# Designing a minibinder against a Negativicutes terminase

How can a small helical protein grip a surface that mixes aromatic rings, charged side chains and exposed loop backbone? It must cover the greasy patches while finding partners for the polar groups it takes out of water. Our target, a terminase from Negativicutes (possibly just one domain of it), poses this problem. All structures and binding effects here come from computation rather than measurement.

Target sequence: MANELTKEEKAQEVYAKQQEYVETLIADGTLPKIRMITRKQRKALDKANLNYLKLPITDKRNPFAVQEDCYDWILDTVYKEHDFSNLPNNVCLVFARMTFASTYQDELAEKN

Starting binder, 83 residues: SKDEKEIIILILELMENIKKGDINKAEVSKSRLKKKYEKAYDNGKLDPSFTSIIIKVQRALFKDFPILYIKNRRKKKKKKKSQ

Backbone model:
């Protein structure tokens, strides 16, 4: 009588658990504690035009690709001593997203 | 075009899920939007204004979606801190 979850419902379940899963990996030491991006690193990110929150609306690049490049930059620069090679890419990108958010959220909150 | 209409529908769906605070559905909507947008972008079949729209969508997502998880963590730390 019970049907298995639809493809969409299964995808929603996976995405809902991804951030919580990353948080468990931080808690058990598999991933480092969330760091903030230093002032020098923020300037370097801006000069590289990878801060996807600061793109002019005339930027012609694919904004999703810029966002992913931003997160890759964080992994390579802020966490350069950590080996991410054995972790799924989506886990690493969520982790980088959390690093980016911890650094920049106060700037966005001030506007509200 | 048909692709542009689908992208608009996905943007509206995403924004509604964010407004409702449904993080799980918003993540799914974001993934569908990304996949559809990037395919159309790579094929060169989008009006340039859609890139500007996605830039604005990313700002909205950053403001509401991943921030909810970080703010909950900071609220818990802030409860134990004076000032």
């Amino acid at each position: 009588m019970a049907n298995e979850l639809t493809k969409e419902e299964k995808a929603q379940e996976v995405y809902a658990k991804q951030q919580e899963y990353v948080e468990t990996l931080i808690a058990d030491g598999t991933l480092p504690k969330i760091r903030m991006i230093t002032r020098k690193q923020r300037k370097a990110l801006d000069k590289a035009n990878l801060n996807y929150l600061k793109l002019p609306i005339t930027d012609k690049r694919n904004p999703f690709a810029v966002q992913e490049d931003c997160y890759d930059w964080i992994l390579d620069t802020v966490y350069k001593e950590h080996d991410f090679s054995n972790l799924p890419n989506n886990v690493c990108l969520v982790f980088a997203r959390m690093t980016f958010a911890s650094t920049y959220q106060d700037e966005l909150a001030e506007k509200n | 075009s048909k692709d542009e209409k689908e992208i608009i529908i996905l943007i509206l769906e995403l924004m509604e899920n964010i407004k409702k605070g449904d993080i799980n559905k918003a993540e799914v909507s974001k993934s569908r939007l990304k996949k559809k947008y990037e395919k159309a972008y790579d094929n060169g079949k989008l009006d340039p204004s859609f890139t500007s729209i996605i830039i604005k969508v990313q700002r909205a997502l950053f403001k509401d979606f991943p921030i909810l998880y970080i703010k909950n963590r900071r609220k818990k730390k802030k409860k134990k801190k004076s000032q």

Each design makes one edit to the incumbent, the best binder so far.

## 1. F62L

Problem: What happens when F62L replaces an aromatic ring on binder helix 3 with a smaller aliphatic group?

Solution: The design is predicted to bind far more weakly. F62 nestles among target L53, F100, A101, Y104 and Q105; with leucine, the binder cannot be placed reliably. Hydrophobicity alone seems insufficient, and phenylalanine stays.

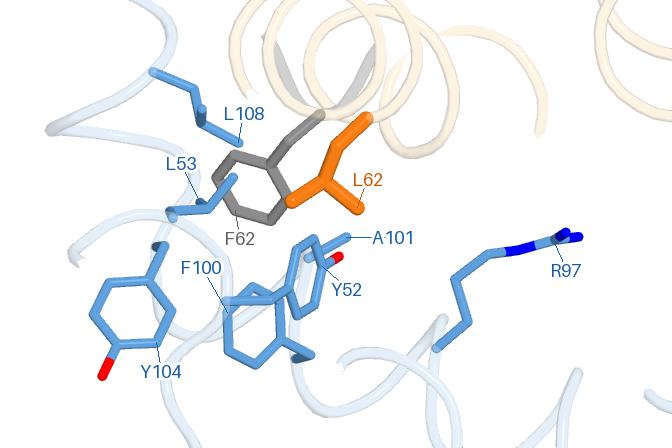
F62L near target L53, F100 and Y104, with the old side chain gray, the new one orange and target residues blue. Here and below, any dashes link polar atoms that lie close in one sampled model; some don't hold up in repeat predictions, and the text doesn't count them.

## 2. I55M

Problem: Does helix 3 suit the longer, more flexible side chain of I55M?

Solution: The predicted effect is strongly negative. Isoleucine touches target L55, I57 and P63, whereas methionine keeps only I57. The binder shifts, and its T51 and S52 lose loop contacts, suggesting a wider disturbance. The incumbent stands.

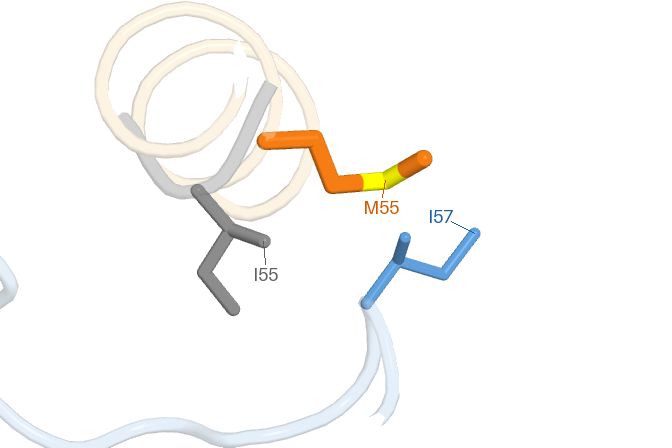
I55M beside target I57, with the old binder superimposed on the new pose.

## 3. E38D

Problem: E38D shortens an acid on helix 2. Does its reach matter?

Solution: Predicted affinity is essentially unchanged. Aspartate keeps the hydrogen bond to target N62 but gives up packing against N62 and F64. New contacts from binder K25, V28 and K30 may compensate. The edit is not carried forward.

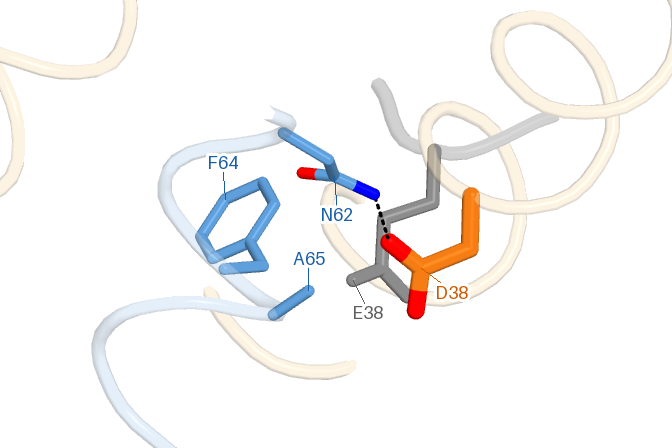
E38D with target N62, F64 and A65.

## 4. Y37F

Problem: What follows when Y37F removes a hydroxyl from helix 2?

Solution: This is expected to reduce affinity sharply, so tyrosine remains. It lies against target P63 and F64, while the phenylalanine design has no trustworthy pose. Those contacts do not explain why the hydroxyl matters.

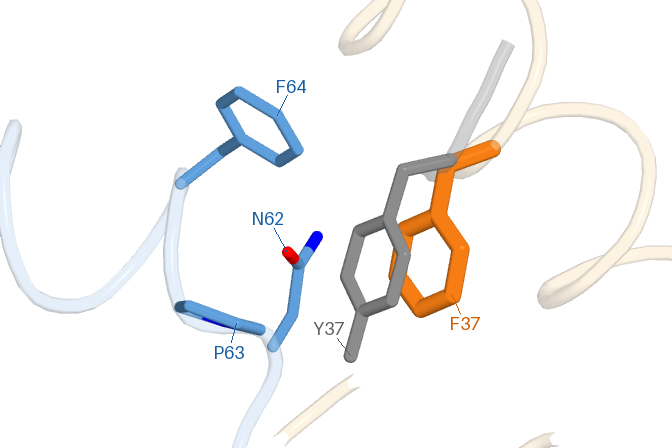
Y37F with target N62, P63 and F64.

## 5. T51N

Problem: How does T51N, which puts an amide on helix 3, fare?

Solution: Much weaker binding is predicted, and threonine stays. It rests on target K60 and P63; asparagine retains P63 and hydrogen-bonds to the backbone of target D59, K60 and R61. The contacts leave the loss unexplained, though new hydrogen bonds need not repay the cost of shedding water.

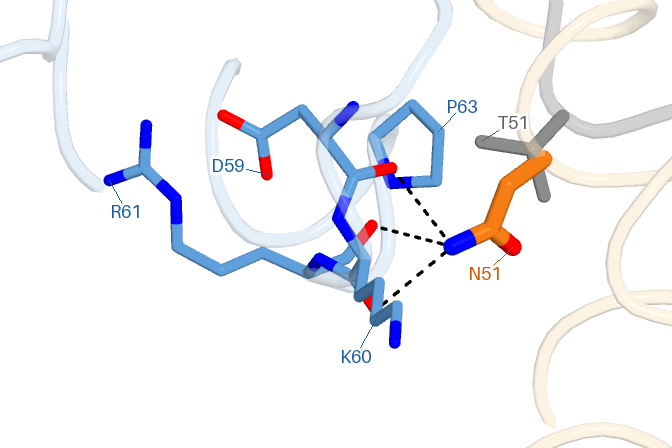
T51N with target D59, K60, R61 and P63.

## 6. Q58I

Problem: Q58I makes a polar position on helix 3 hydrophobic. What do you expect?

Solution: The predicted effect is negative. Glutamine packs against target Y52 and P63 and hydrogen-bonds to Q67 and the P63 backbone. Isoleucine, in a shifted pose, touches P63 and F64, which apparently cannot replace those bonds. We keep glutamine.

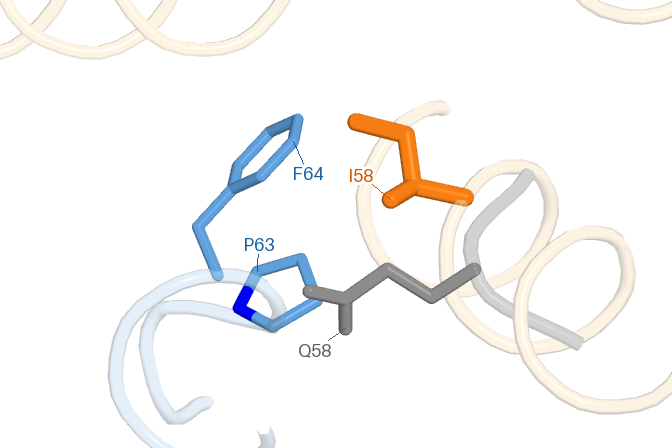
Q58I by target P63 and F64, with the old binder overlaid on the new pose.

## 7. S52E

Problem: What does S52E do by adding length and charge on helix 3?

Solution: It is expected to reduce affinity greatly. Both residues touch target I57, but only serine hydrogen-bonds to its backbone. Binder Q58 also loses its bond to target Q67. Serine, probably useful as a short hydrogen-bond donor, is retained.

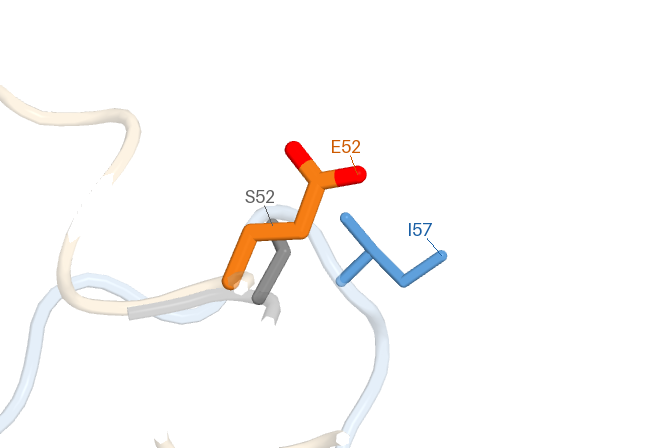
S52E next to target I57.

## 8. I55T

Problem: I55T keeps a branched side chain on helix 3 but makes it smaller and polar. Which way does binding move?

Solution: This design is predicted to bind much more weakly. Threonine loses target L55 and P63 and only grazes I57. As with methionine, the pose moves and binder T51 and S52 lose loop contacts, so touching target P63 may help seat the helix. The incumbent holds.

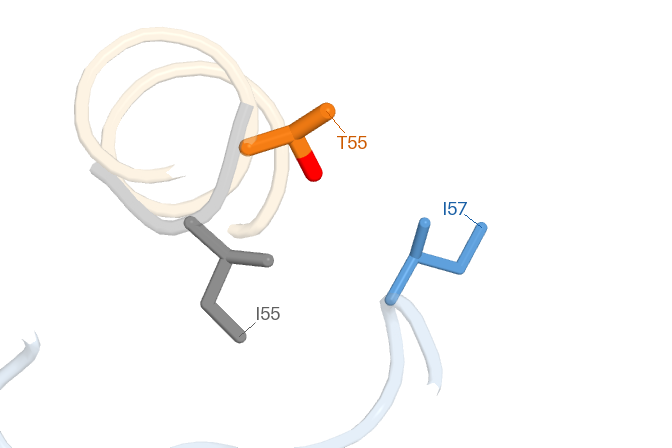
I55T near target I57, with the old binder aligned to the new pose.

## 9. P66D

Problem: What comes of P66D, exchanging proline for an acid on helix 3?

Solution: The design is predicted to bind far more tightly and becomes the incumbent. Proline merely brushes target R97; aspartate hydrogen-bonds to target Y52 and packs against Y52 and L108 as the binder repositions. The new bond plausibly helps, as may removing a proline from a helix.

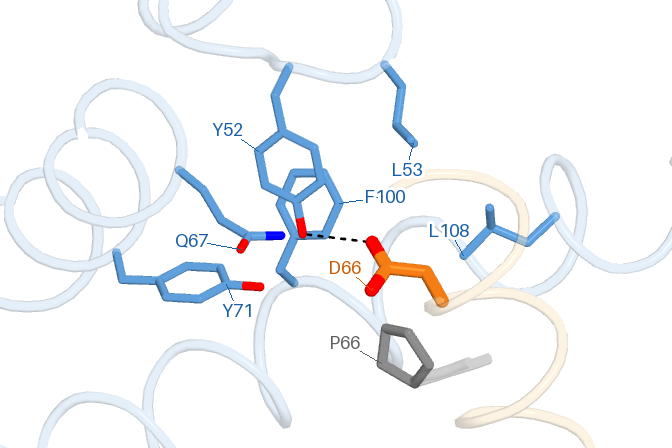
P66D with target Y52, F100 and L108, the old binder superimposed on the new pose.

## 10. N24L

Problem: With D66 in place, how does N24L, a polar-to-hydrophobic edit on helix 2, perform?

Solution: It is expected to enhance affinity. Leucine keeps asparagine's contacts with target Q12 and A16 and adds Y15, probably burying more nonpolar surface on that helix. Binder E13 also no longer sits close to the like-charged target E8. The incumbent now carries P66D and N24L.

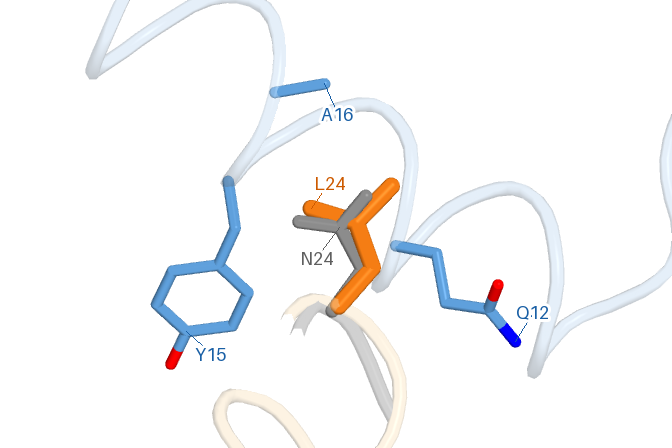
N24L with target Q12, Y15 and A16.

## 11. K30Y

Problem: K30Y trades a flexible cation on helix 2 for a ring. What results?

Solution: The predicted effect is large and negative, so lysine stays. Both residues pack against target F64 and hydrogen-bond to Q67. However, the pose changes, and binder V28 and S31 lose contacts with target Y15, so the cost may arise there.

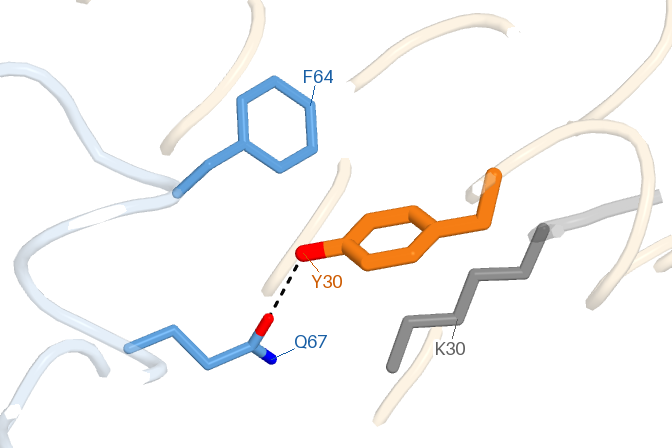
K30Y with target F64 and Q67.

## 12. D66M

Problem: Would helix 3 do better with the nonpolar side chain of D66M?

Solution: A steep drop in affinity is expected. Methionine touches target Y104 and L108 in an altered pose, but loses aspartate's packing and hydrogen bond with Y52. Since methionine also replaces the original proline, aspartate seems to offer more than proline removal. It stays.

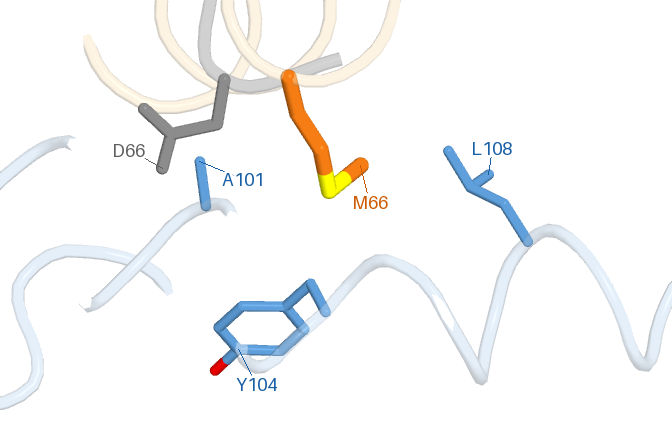
D66M with target A101, Y104 and L108, the old binder overlaid on the new pose.

## 13. Y69S

Problem: Y69S keeps a hydroxyl on helix 3 without the ring. How does that compare?

Solution: The design is predicted to bind far more weakly. Serine preserves the hydrogen bond to target Q19 but loses packing against Q19, R97 and A101. Binder L24 also loses target Q12 and Y15. The ring's bulk appears important, and tyrosine is kept.

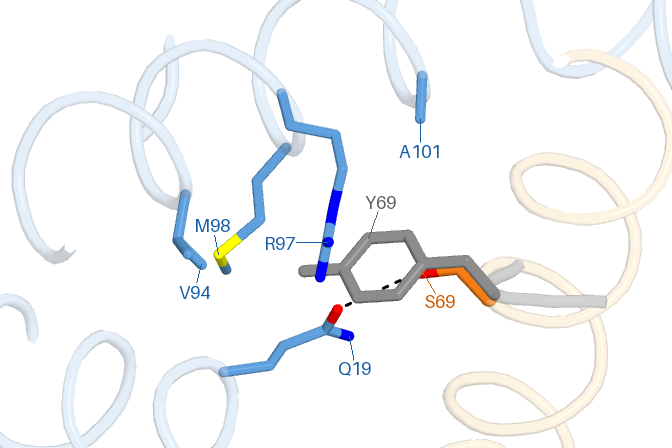
Y69S with target Q19, R97 and A101.

## 14. F62Q

Problem: In the present incumbent, what does F62Q do by putting an amide on helix 3?

Solution: Its predicted effect is strongly negative. F62 now sits among target Y52, P63, F64 and Q67, and glutamine, like leucine earlier, yields no dependable pose. The ring seems to anchor both arrangements, and it remains.

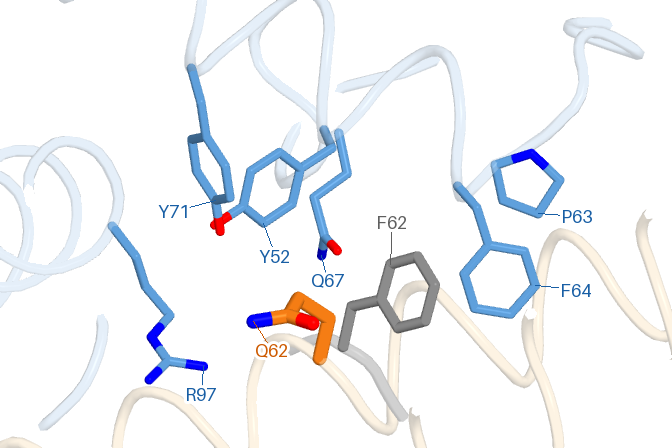
F62Q with target Y52, P63, F64 and Q67.

## 15. V28P

Problem: How does helix 2 respond to V28P?

Solution: The edit is expected to reduce affinity markedly and is dropped. Valine touches target A11, Q12 and Y15. Proline loses Q12, and binder L24 loses target Y15. Lacking a backbone NH, proline may also distort the helix.

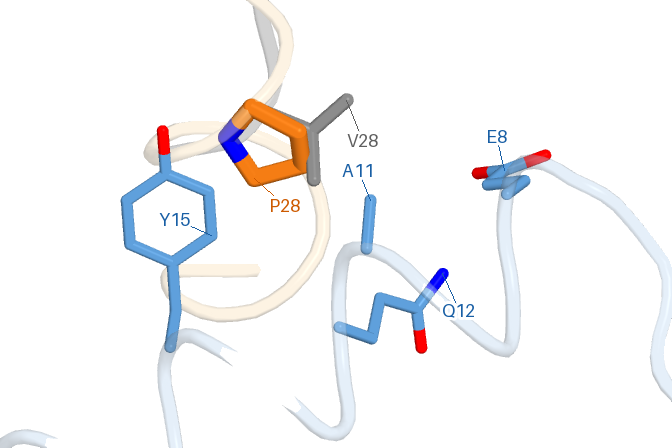
V28P with target A11, Q12 and Y15.

## 16. I55A

Problem: What happens when I55A trims this helix 3 side chain to a methyl group?

Solution: Predicted binding is about the same, and the incumbent stays. Isoleucine now touches target K60 and P63; alanine keeps P63, while binder S52 picks up K60. Methionine and threonine both lose P63, which may explain the contrast, although they are tested in the starting design.

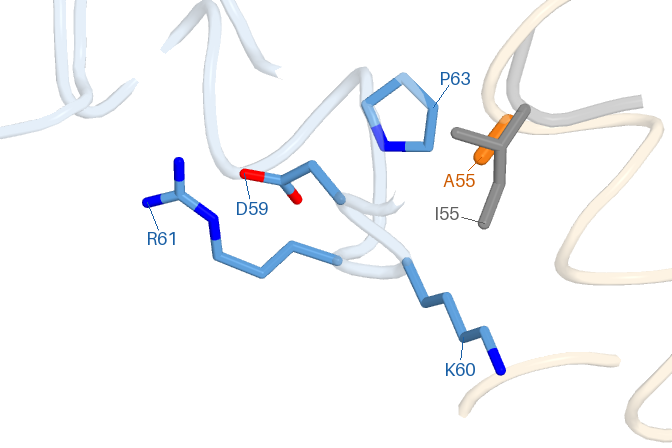
I55A with target K60 and P63.

## What the target asks of a binder

The best design overall carries P66D and N24L. It is predicted to bind far more tightly than the start, with a confidently modelled interface.

Final sequence: SKDEKEIIILILELMENIKKGDILKAEVSKSRLKKKYEKAYDNGKLDPSFTSIIIKVQRALFKDFDILYIKNRRKKKKKKKSQ

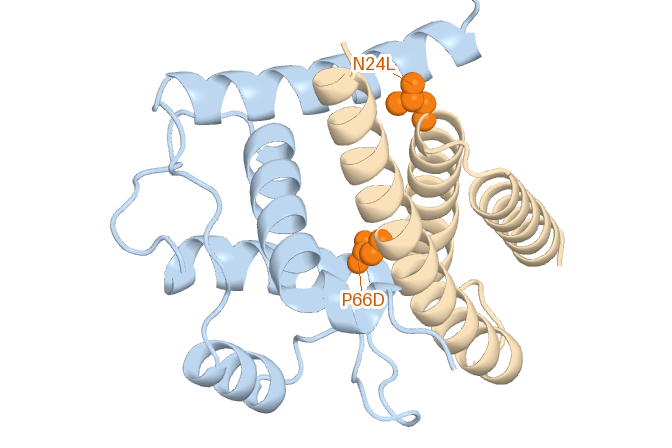
The final complex, with the target pale blue, the binder pale orange, and its L24 and D66 side chains as orange spheres.

On binder helix 3, the predictions favor phenylalanine at 62 against target Y52, P63 and F64, aspartate at 66 bonding to target Y52, and tyrosine at 69 spanning target Q19, R97 and A101. Binder T51, S52 and Q58 are each preferred to the one alternative tried.

On helix 2, they favor hydrophobic L24 and V28 beside target Y15, with binder K30 and Y37 against target F64. Position 38 tolerates a shorter acid in the starting design, and position 55 tolerates alanine in the final one.

The predictions argue against removing the rings at 62 and 69 or the hydroxyl at 37, and against proline at 28, tyrosine at 30 or methionine at 66. Methionine and threonine at 55 are also disfavored, at least in the starting pose.